Target, the core domain of the adaptor protein ClpS from Amycolatopsis: MEAERHWAVVVHNDDANTHAGVAYVVGRVFGLPVDRGFEFADDVHESGSSVLTWCSTQDTAEDLVARLQVHGLHATVGIPS

Starting binder, a nanobody: QVQLQESGGGLVQAGGSLRLSCAAAGRTSSIKLIGWFRQAPGKEREFVGTMSWRSGRTYYADSVKGRFIISRDNAKNTVYLQMNSLKPEDTAVYYCAASDAYLDDEESFRYWGQGTQVTVSS

Folding the sequences together gives this model.
Amino acid sequence: MEAERHWAVVVHNDDANTHAGVAYVVGRVFGLPVDRGFEFADDVHESGSSVLTWCSTQDTAEDLVARLQVHGLHATVGIPS
Amino acid sequence: QVQLQESGGGLVQAGGSLRLSCAAAGRTSSIKLIGWFRQAPGKEREFVGTMSWRSGRTYYADSVKGRFIISRDNAKNTVYLQMNSLKPEDTAVYYCAASDAYLDDEESFRYWGQGTQVTVSS
């Protein structure tokens, strides 16, 4: 049985970024509405990390992670259970 | 895993109203977004609207804005799509979908219901 593969773009909490900073980056770079950007930032802070999006290819996920990293966020590609 | 079940579809005259329900079960605590999509015969599936699970904030496709309303009951596990001022072009199979991520690209919605048919006659 072939399992469908999905790659997560994960943002991790850190001490360098504020809630507003995280929300700003995901809003400006990825087009999240402002309130959803803050929801994401809250989740990253409260949970330690959160999934921004799922990608069908690893290359797409790696490209998105690189874009987040250029803006100062701690991001990785993952396959959360 | 999240299971979704739509209900409430049917036949309705143009100008009429219909309310669809989407019951969510399973690991519903992981849901970040609920979305409604539709697919008309011979067309690609299209976005209708989405609601943030935590805040209830909604966003709609331009073609339905002002006519369709997404809501959730106080029990938090059932989402509704109220469809008003229906037109023949709203005829489609309507799907609810759930995402455990924050972007609302269709591919990010990993959980889908089986769909419910809505037919709007002139």
């Amino acid at each position: 049985m072939e399992a469908e593969r999905h790659w997560a773009v994960v943002v991790h909490n850190d001490d360098a970024n504020t809630h507003a900073g995280v929300a700003y980056v995901v809003g400006r770079v990825f087009g999240l509405p402002v309130d959803r950007g803050f929801e994401f930032a809250d989740d990253v802070h409260e949970s330690g990390s959160s999934v921004l999006t799922w990608c069908s290819t690893q290359d797409t996920a790696e490209d998105l992670v690189a874009r987040l990293q250029v803006h100062g966020l701690h991001a990785t590609v993952g396959i959360p259970s | 895993q999240v299971q979704l079940q739509e209900s409430g579809g049917g036949l309705v005259q143009a100008g009429g109203s219909l309310r669809l329900s989407c019951a969510a079960a399973g690991r519903t605590s992981s849901i970040k977004l609920i979305g409604w999509f539709r697919q008309a015969p011979g067309k690609e599936r299209e976005f209708v609207g989405t609601m943030s699970w935590r805040s209830g904030r909604t966003y709609y496709a331009d073609s339905v804005k002002g006519r369709f309303i997404i809501s959730r009951d106080n029990a938090k596990n059932t989402v509704y799509l109220q469809m008003n001022s229906l037109k023949p072009e709203d005829t489609a199979v309507y799907y609810c979908a759930a995402s455990d991520a924050y972007l609302d690209d269709e591919e990010s919605f990993r959980y889908w219901g089986q769909g419910t048919q809505v037919t709007v006659s002139s």

Residues are numbered sequentially along each chain, without an antibody numbering scheme. The target site joined a helical face (F30, R36, F40 and the acidic D35, E39, D43 and E46) to a strand running from S50 to C55, bordered by loop residues H6, L32, P33 and S56. The nanobody's CDR1 and CDR2 loops met the helical face, while CDR3 reached both helix and strand. All structures and binding changes here were computational predictions, not observations.

Replacements always refer to the binder. Each candidate was built on, and compared with, the working design, the best one up to that point.

## Candidate 1

L33->I and Y59->F altered residues that lay against target R36 and P33, respectively, with Y59 also hydrogen-bonding to target D35. E107->D shortened a residue touching target C55 and the S56 backbone. This variant was predicted to be a weaker binder than the working design. I33 still met R36, but F59 and D107 only grazed the target. The missing hydroxyl and shorter reach may both have contributed.

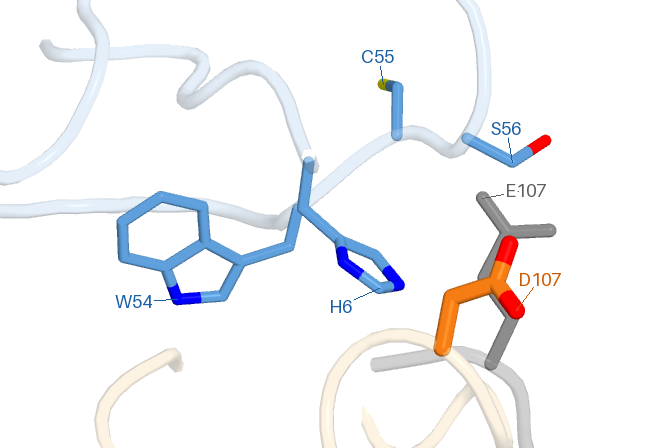
E107->D beside target H6, W54, C55 and S56, with the old side chain gray, the new one orange and target residues blue. Each close-up shows one of several predicted models, with close polar atoms joined by dashes; the text counts only contacts that most of the models share.

## Candidate 2

Y59->R came with D100->S, at a hydrogen bond to target W54, and Y102->F. Binder Y102 lay among target R36, E39, F40 and D43, hydrogen-bonding to D43 and the R36 and L52 backbones. With these replacements, affinity was expected to decrease. S100 kept its bond. F102 retained the packing but lost the bonds to D43 and R36, and R59 left target P33 and D35. Those losses were plausible causes.

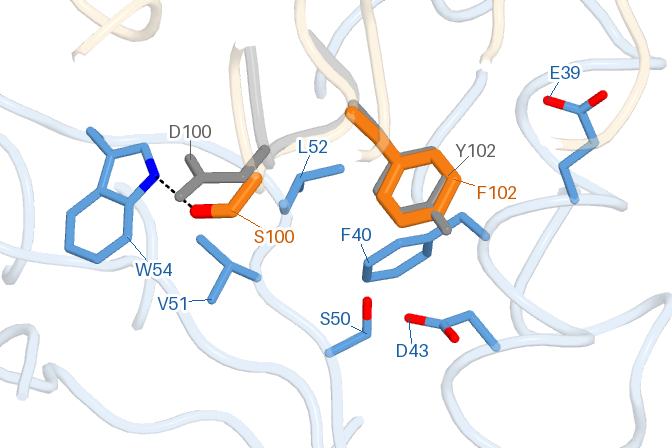
Y102->F and D100->S with target E39, F40, D43, S50, V51, L52 and W54.

## Candidate 3

S55->K replaced a hydrogen-bond partner of target E39, A101->S a methyl group against target V51 and T53, and Y102->A the ring lying along the helix. Per the model, binding moved sharply downward, and the binder could not be placed reliably. Removing so central a ring probably left a gap, though the other replacements could have mattered too.

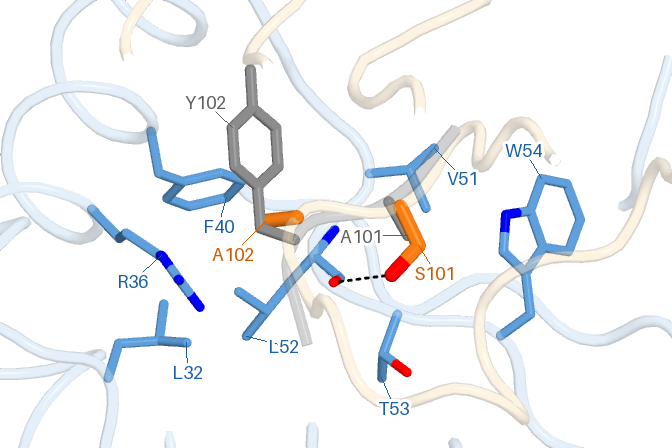
Y102->A and A101->S with target L32, R36, F40 and V51 to W54.

## Candidate 4

R57->N removed a salt bridge partner of target D35. D100->L and E107->M put hydrophobic side chains where acids had bonded to target W54 and S56. The combination was expected to weaken the complex greatly. N57 and L100 only brushed the target, M107 found no lasting partner, and binder L103 stopped packing against target L52. The strand end apparently suited polar partners better.

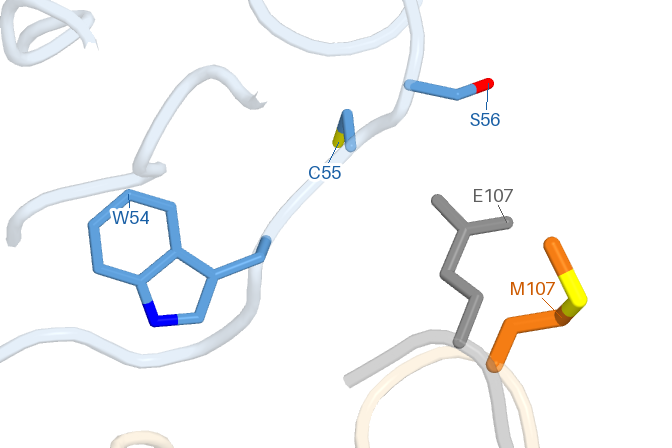
E107->M with target W54, C55 and S56.

## Candidate 5

A101->P alone changed the small residue resting on target V51 and T53. Afterward, predicted affinity was far lower, and no dependable complex emerged. Proline restricts the backbone and lacks an amide hydrogen, so it may have distorted the adjoining binder residues 102 and 103, which paired with the backbone of target L52.

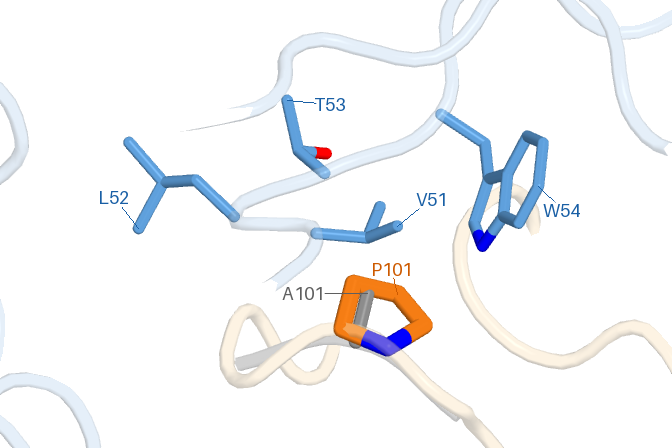
A101->P with target V51, L52, T53 and W54.

## Candidate 6

A101->W enlarged that same residue. S108->E changed a serine just within reach of target T53 and W54, and R110->Y an arginine lying on target W54. In predicted binding, the advantage went to the working design by a wide margin. The variant's position was uncertain. Tryptophan may have been too bulky against the strand, but its effect was not isolated.

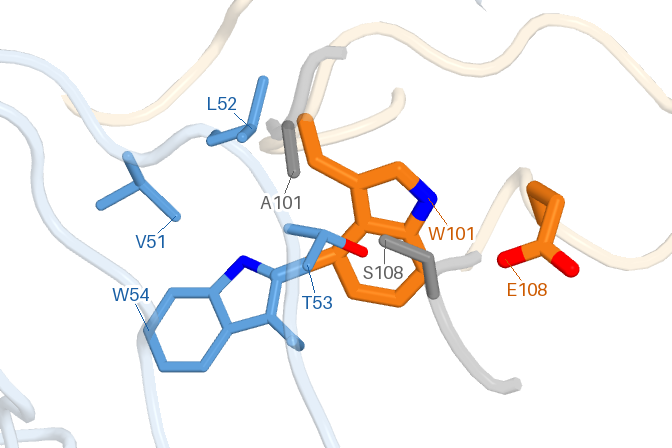
A101->W and S108->E with target V51 to W54.

## Candidate 7

Y59->L and A101->G trimmed the residues on target P33 and D35 and on V51 and T53, while R110->V trimmed one on target W54. The variant was modelled as a weaker binder. V110 still met W54, but L59 and G101 made only glancing contact, and binder L103 lost its backbone bond to target L52. Glycine's flexibility may have loosened that pairing.

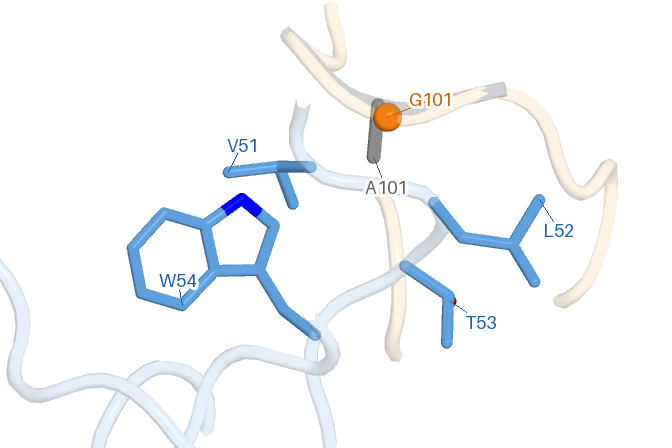
A101->G with target V51 to W54.

## Candidate 8

S55->R alone put a long, positive side chain in place of the serine bonded to target E39. Affinity was predicted to decrease. R55 lay against E39 and formed a salt bridge with target D42, and binder T50 and Y59 gained contacts with target R36. However, the serine's bond disappeared, as did those from binder Y102 to target R36 and binder E107 to target S56. Even on an acidic surface, a new charge pair apparently could not pay for a disturbed fit.

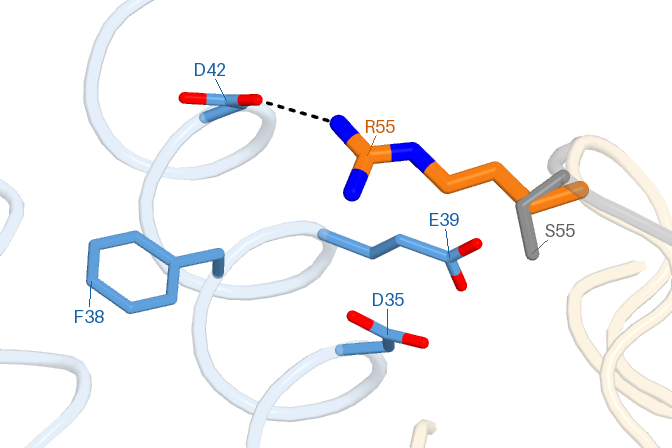
S55->R with target D35, F38, E39 and D42.

## Candidate 9

R57->K changed the partner of target D35, and S108->P the serine near target T53 and W54. L103->I reshaped a residue nestled among target F30, L32, L52 and T53. Computed binding moved steeply downward, with no trustworthy arrangement of the chains. Proline could have bent CDR3, or isoleucine could have fitted poorly; the result did not separate these explanations.

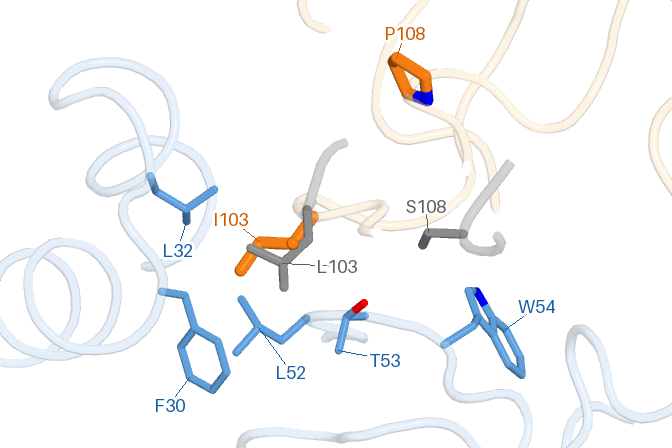
L103->I and S108->P with target F30, L32, L52, T53 and W54.

## Candidate 10

D100->N and D104->N neutralized a hydrogen-bond partner of target W54 and a salt bridge partner of target R36. R110->H changed another neighbor of W54. Together they were expected to weaken the complex. H110 packed against target H6 and W54, but N100 lost its bond and N104 held R36 by a neutral hydrogen bond only. The acids' charges may therefore have been useful.

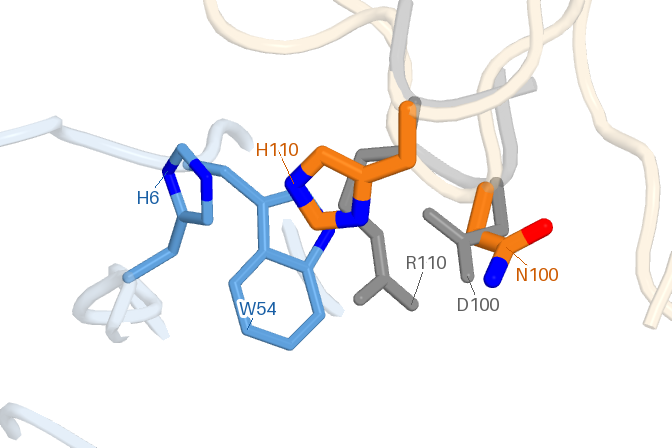
R110->H and D100->N with target H6 and W54.

## Candidate 11

L103->V alone shortened the residue among target F30, L32, L52 and T53. After this replacement, predicted affinity was higher, and the candidate became the working design. V103 gave up L32 but kept the other contacts, including the backbone bond to L52, while binder E107 lost its bond to the target S56 backbone. The contacts did not readily explain the gain. Valine favors extended backbones and may have steadied the pairing with the strand.

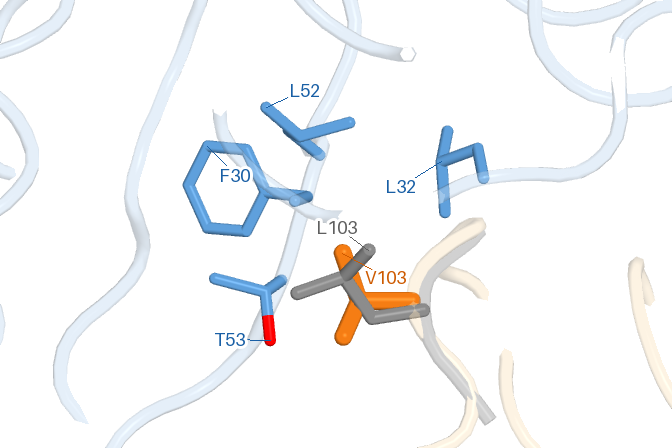
L103->V with target F30, L32, L52 and T53.

## Candidate 12

S55->M, R57->A and D100->Y replaced the polar partners of target E39, D35 and W54, respectively. The predicted advantage lay with the working design. M55 rested on E39 without a hydrogen bond, while A57 and Y100 scarcely reached the target. Added bulk at 55 and 100 seemingly did not make up for the lost bonds.

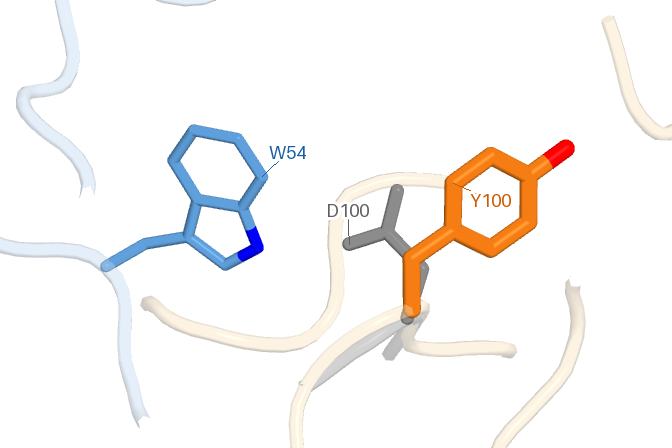
D100->Y with target W54.

## Candidate 13

L33->Q altered the residue against target R36, S52->N a hydrogen-bond partner of target E39, and Y102->K the ring along the helix. The variant was computed to be a much weaker binder, and its docking was unresolved. Lysine might have complemented the nearby acids, but it offers no flat surface for target F40 and could repel R36. The other replacements may have added to the loss.

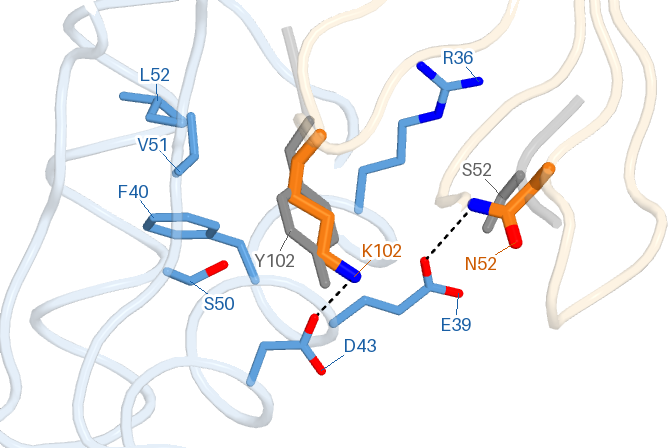
Y102->K and S52->N with target R36, E39, F40, D43, S50, V51 and L52.

## Candidate 14

S52->R enlarged the partner of target E39, and V103->S made the residue against target F30, L52 and T53 polar. S108->I removed a hydroxyl from a residue now bonded to target T53 and the W54 backbone. Affinity was expected to fall greatly, and the model settled on no convincing pose. Crowding, lost hydrophobic contact and lost hydrogen bonds were all possible causes.

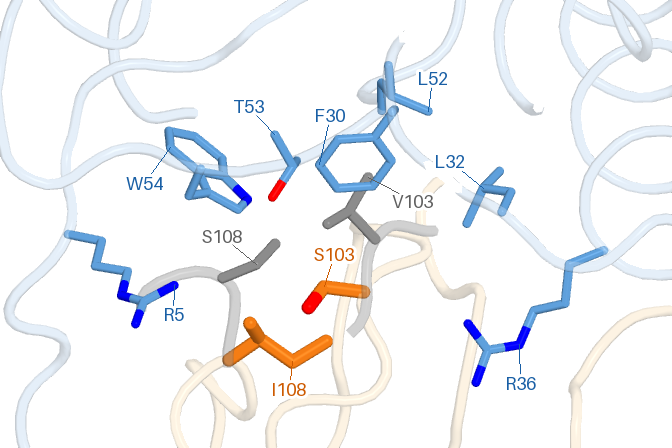
V103->S and S108->I with target R5, F30, L32, R36, L52, T53 and W54.

## Candidate 15

R57->K revisited the salt bridge with target D35, and V103->I enlarged the residue against target F30, L52 and T53. E107->L replaced an acid touching target C55 and now bonded to S56. Per the model, binding moved far downward. I103 kept valine's contacts and regained target L32, whereas K57 and L107 hardly engaged the target. Lost polar contacts offered one explanation, although isoleucine at 103 had now appeared in two poor candidates.

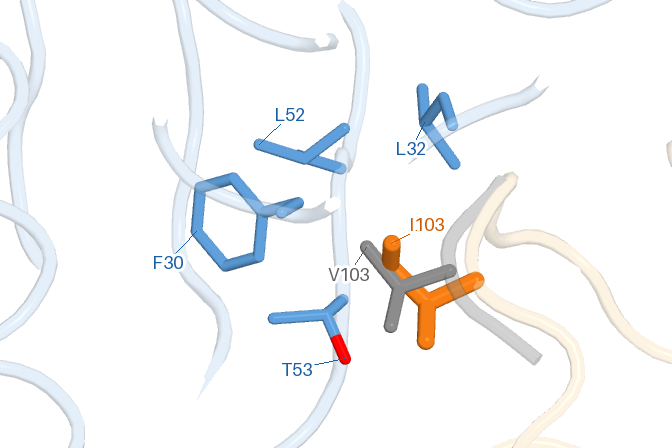
V103->I with target F30, L32, L52 and T53.

## Candidate 16

K32->G and R54->E changed residues forming salt bridges with target D43 and E46, and R110->H changed one against target H6 and W54. These replacements were expected to weaken the complex severely, and they yielded no reliable structure. Removing one positive charge and reversing another beside an acidic helix probably turned attraction into repulsion.

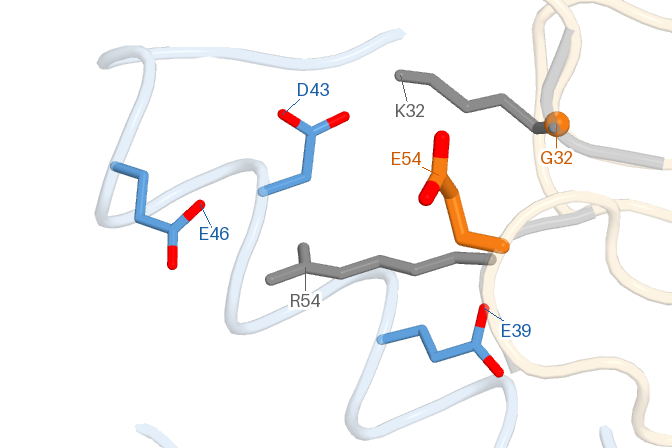
R54->E and K32->G with target E39, D43 and E46, the variant laid onto the working design's pose.

## Candidate 17

R57->G removed the side chain paired with target D35, Y102->W enlarged the ring among target R36, E39, F40 and D43, and R110->L changed the residue on target H6 and W54. Predicted affinity was higher, and all three were carried forward. W102 kept the helix packing and backbone bonds, added packing against target L52, and hydrogen-bonded to target S50 instead of D43. L110 retained both neighbors, while G57 had no stable contact.

The larger ring may have filled the space between helix and strand better, though no replacement could be credited alone. The D35 salt bridge was evidently dispensable here, which cautioned against blaming earlier losses on position 57.

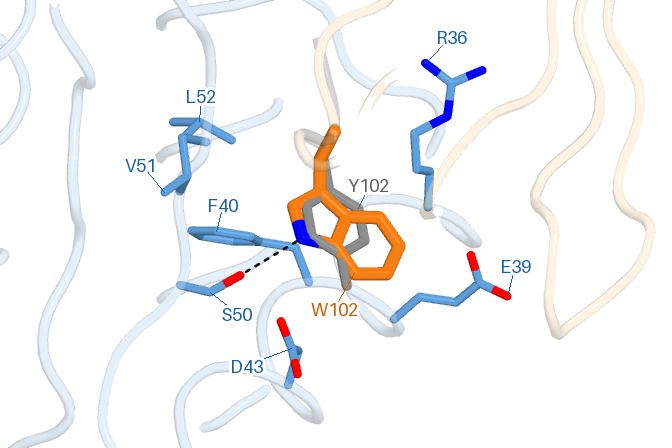
Y102->W with target R36, E39, F40, D43, S50, V51 and L52.

## Candidate 18

T50->S changed a binder residue that grazed target R36, Y59->H the partner of target P33 and D35, and L110->F the residue on target H6 and W54. The predicted advantage went to the variant, which became the working design. Binder S50 hydrogen-bonded to R36, H59 kept P33 without the D35 bond, and F110 packed against both target rings. The new bond or aromatic packing could have helped, and the hydroxyl at 59 was apparently not essential.

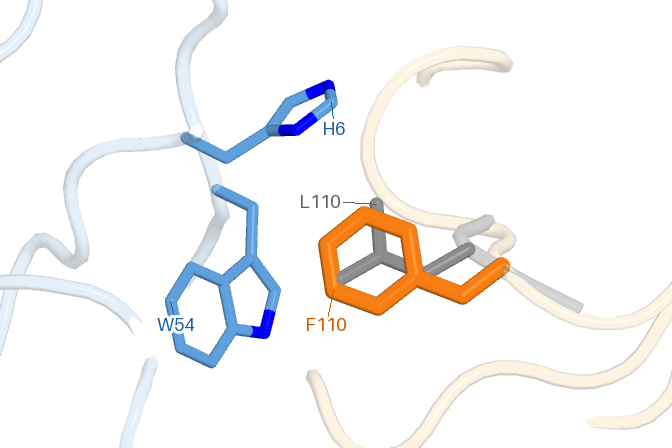
L110->F with target H6 and W54.

## Candidate 19

K32->H altered a residue now only skimming target D43. S52->H and S108->W replaced serines bonded to target E39 and to target T53 and W54, respectively. The variant was predicted to be a far weaker binder, with no well-defined complex. The rings probably crowded places where small hydroxyl groups had fitted.

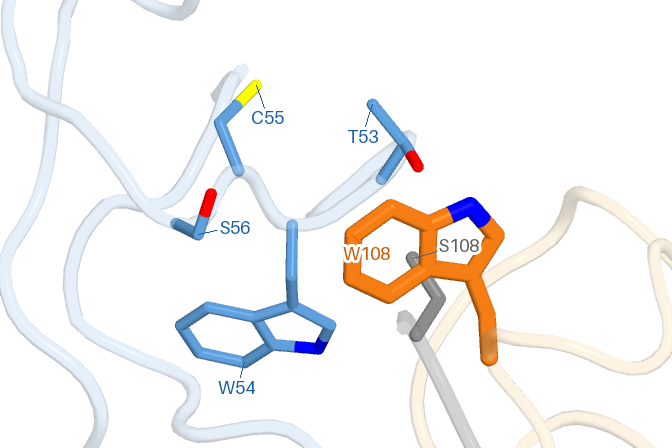
S108->W with target T53, W54, C55 and S56.

## The final design

Candidate 18 was the best overall, with a confidently modelled interface and far stronger predicted binding than the start. It carried T50->S, R57->G, Y59->H, Y102->W, L103->V and R110->F.

Final sequence: QVQLQESGGGLVQAGGSLRLSCAAAGRTSSIKLIGWFRQAPGKEREFVGSMSWRSGGTHYADSVKGRFIISRDNAKNTVYLQMNSLKPEDTAVYYCAASDAWVDDEESFFYWGQGTQVTVSS

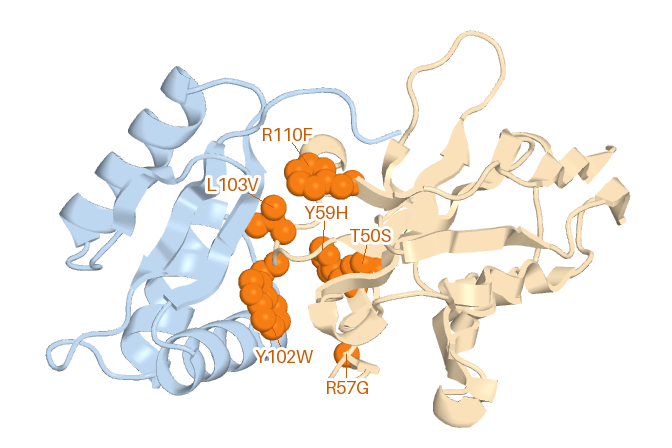
The whole final complex, target pale blue and binder pale orange, with side chains that differ from the start as orange spheres.

## What this target wants

The predictions favored an interface centered on binder positions 101 to 103, paired with the target strand at L52: alanine at 101, a large aromatic between helix and strand at 102, and a compact hydrophobic residue, preferably valine, at 103.

Around that core, they favored binder serines at 50 for target R36, at 52 and 55 for E39, and at 108 for T53 and W54. Binder acids suited 100, 104 and 107, facing target W54, R36 and S56, and binder R54 complemented target E46. Binder F110 covered target H6 and W54, and binder L33 and H59 rested on target R36 and P33. Position 57 needed no side chain in this setting.

The predictions argued most directly against proline at 101 and arginine at 55. Less certainly, because those replacements came in groups, they discouraged losing the ring at 102, isoleucine or serine at 103, bulk at 52, 101 or 108, hydrophobic residues at 100 or 107, and negative charge facing the acidic helix.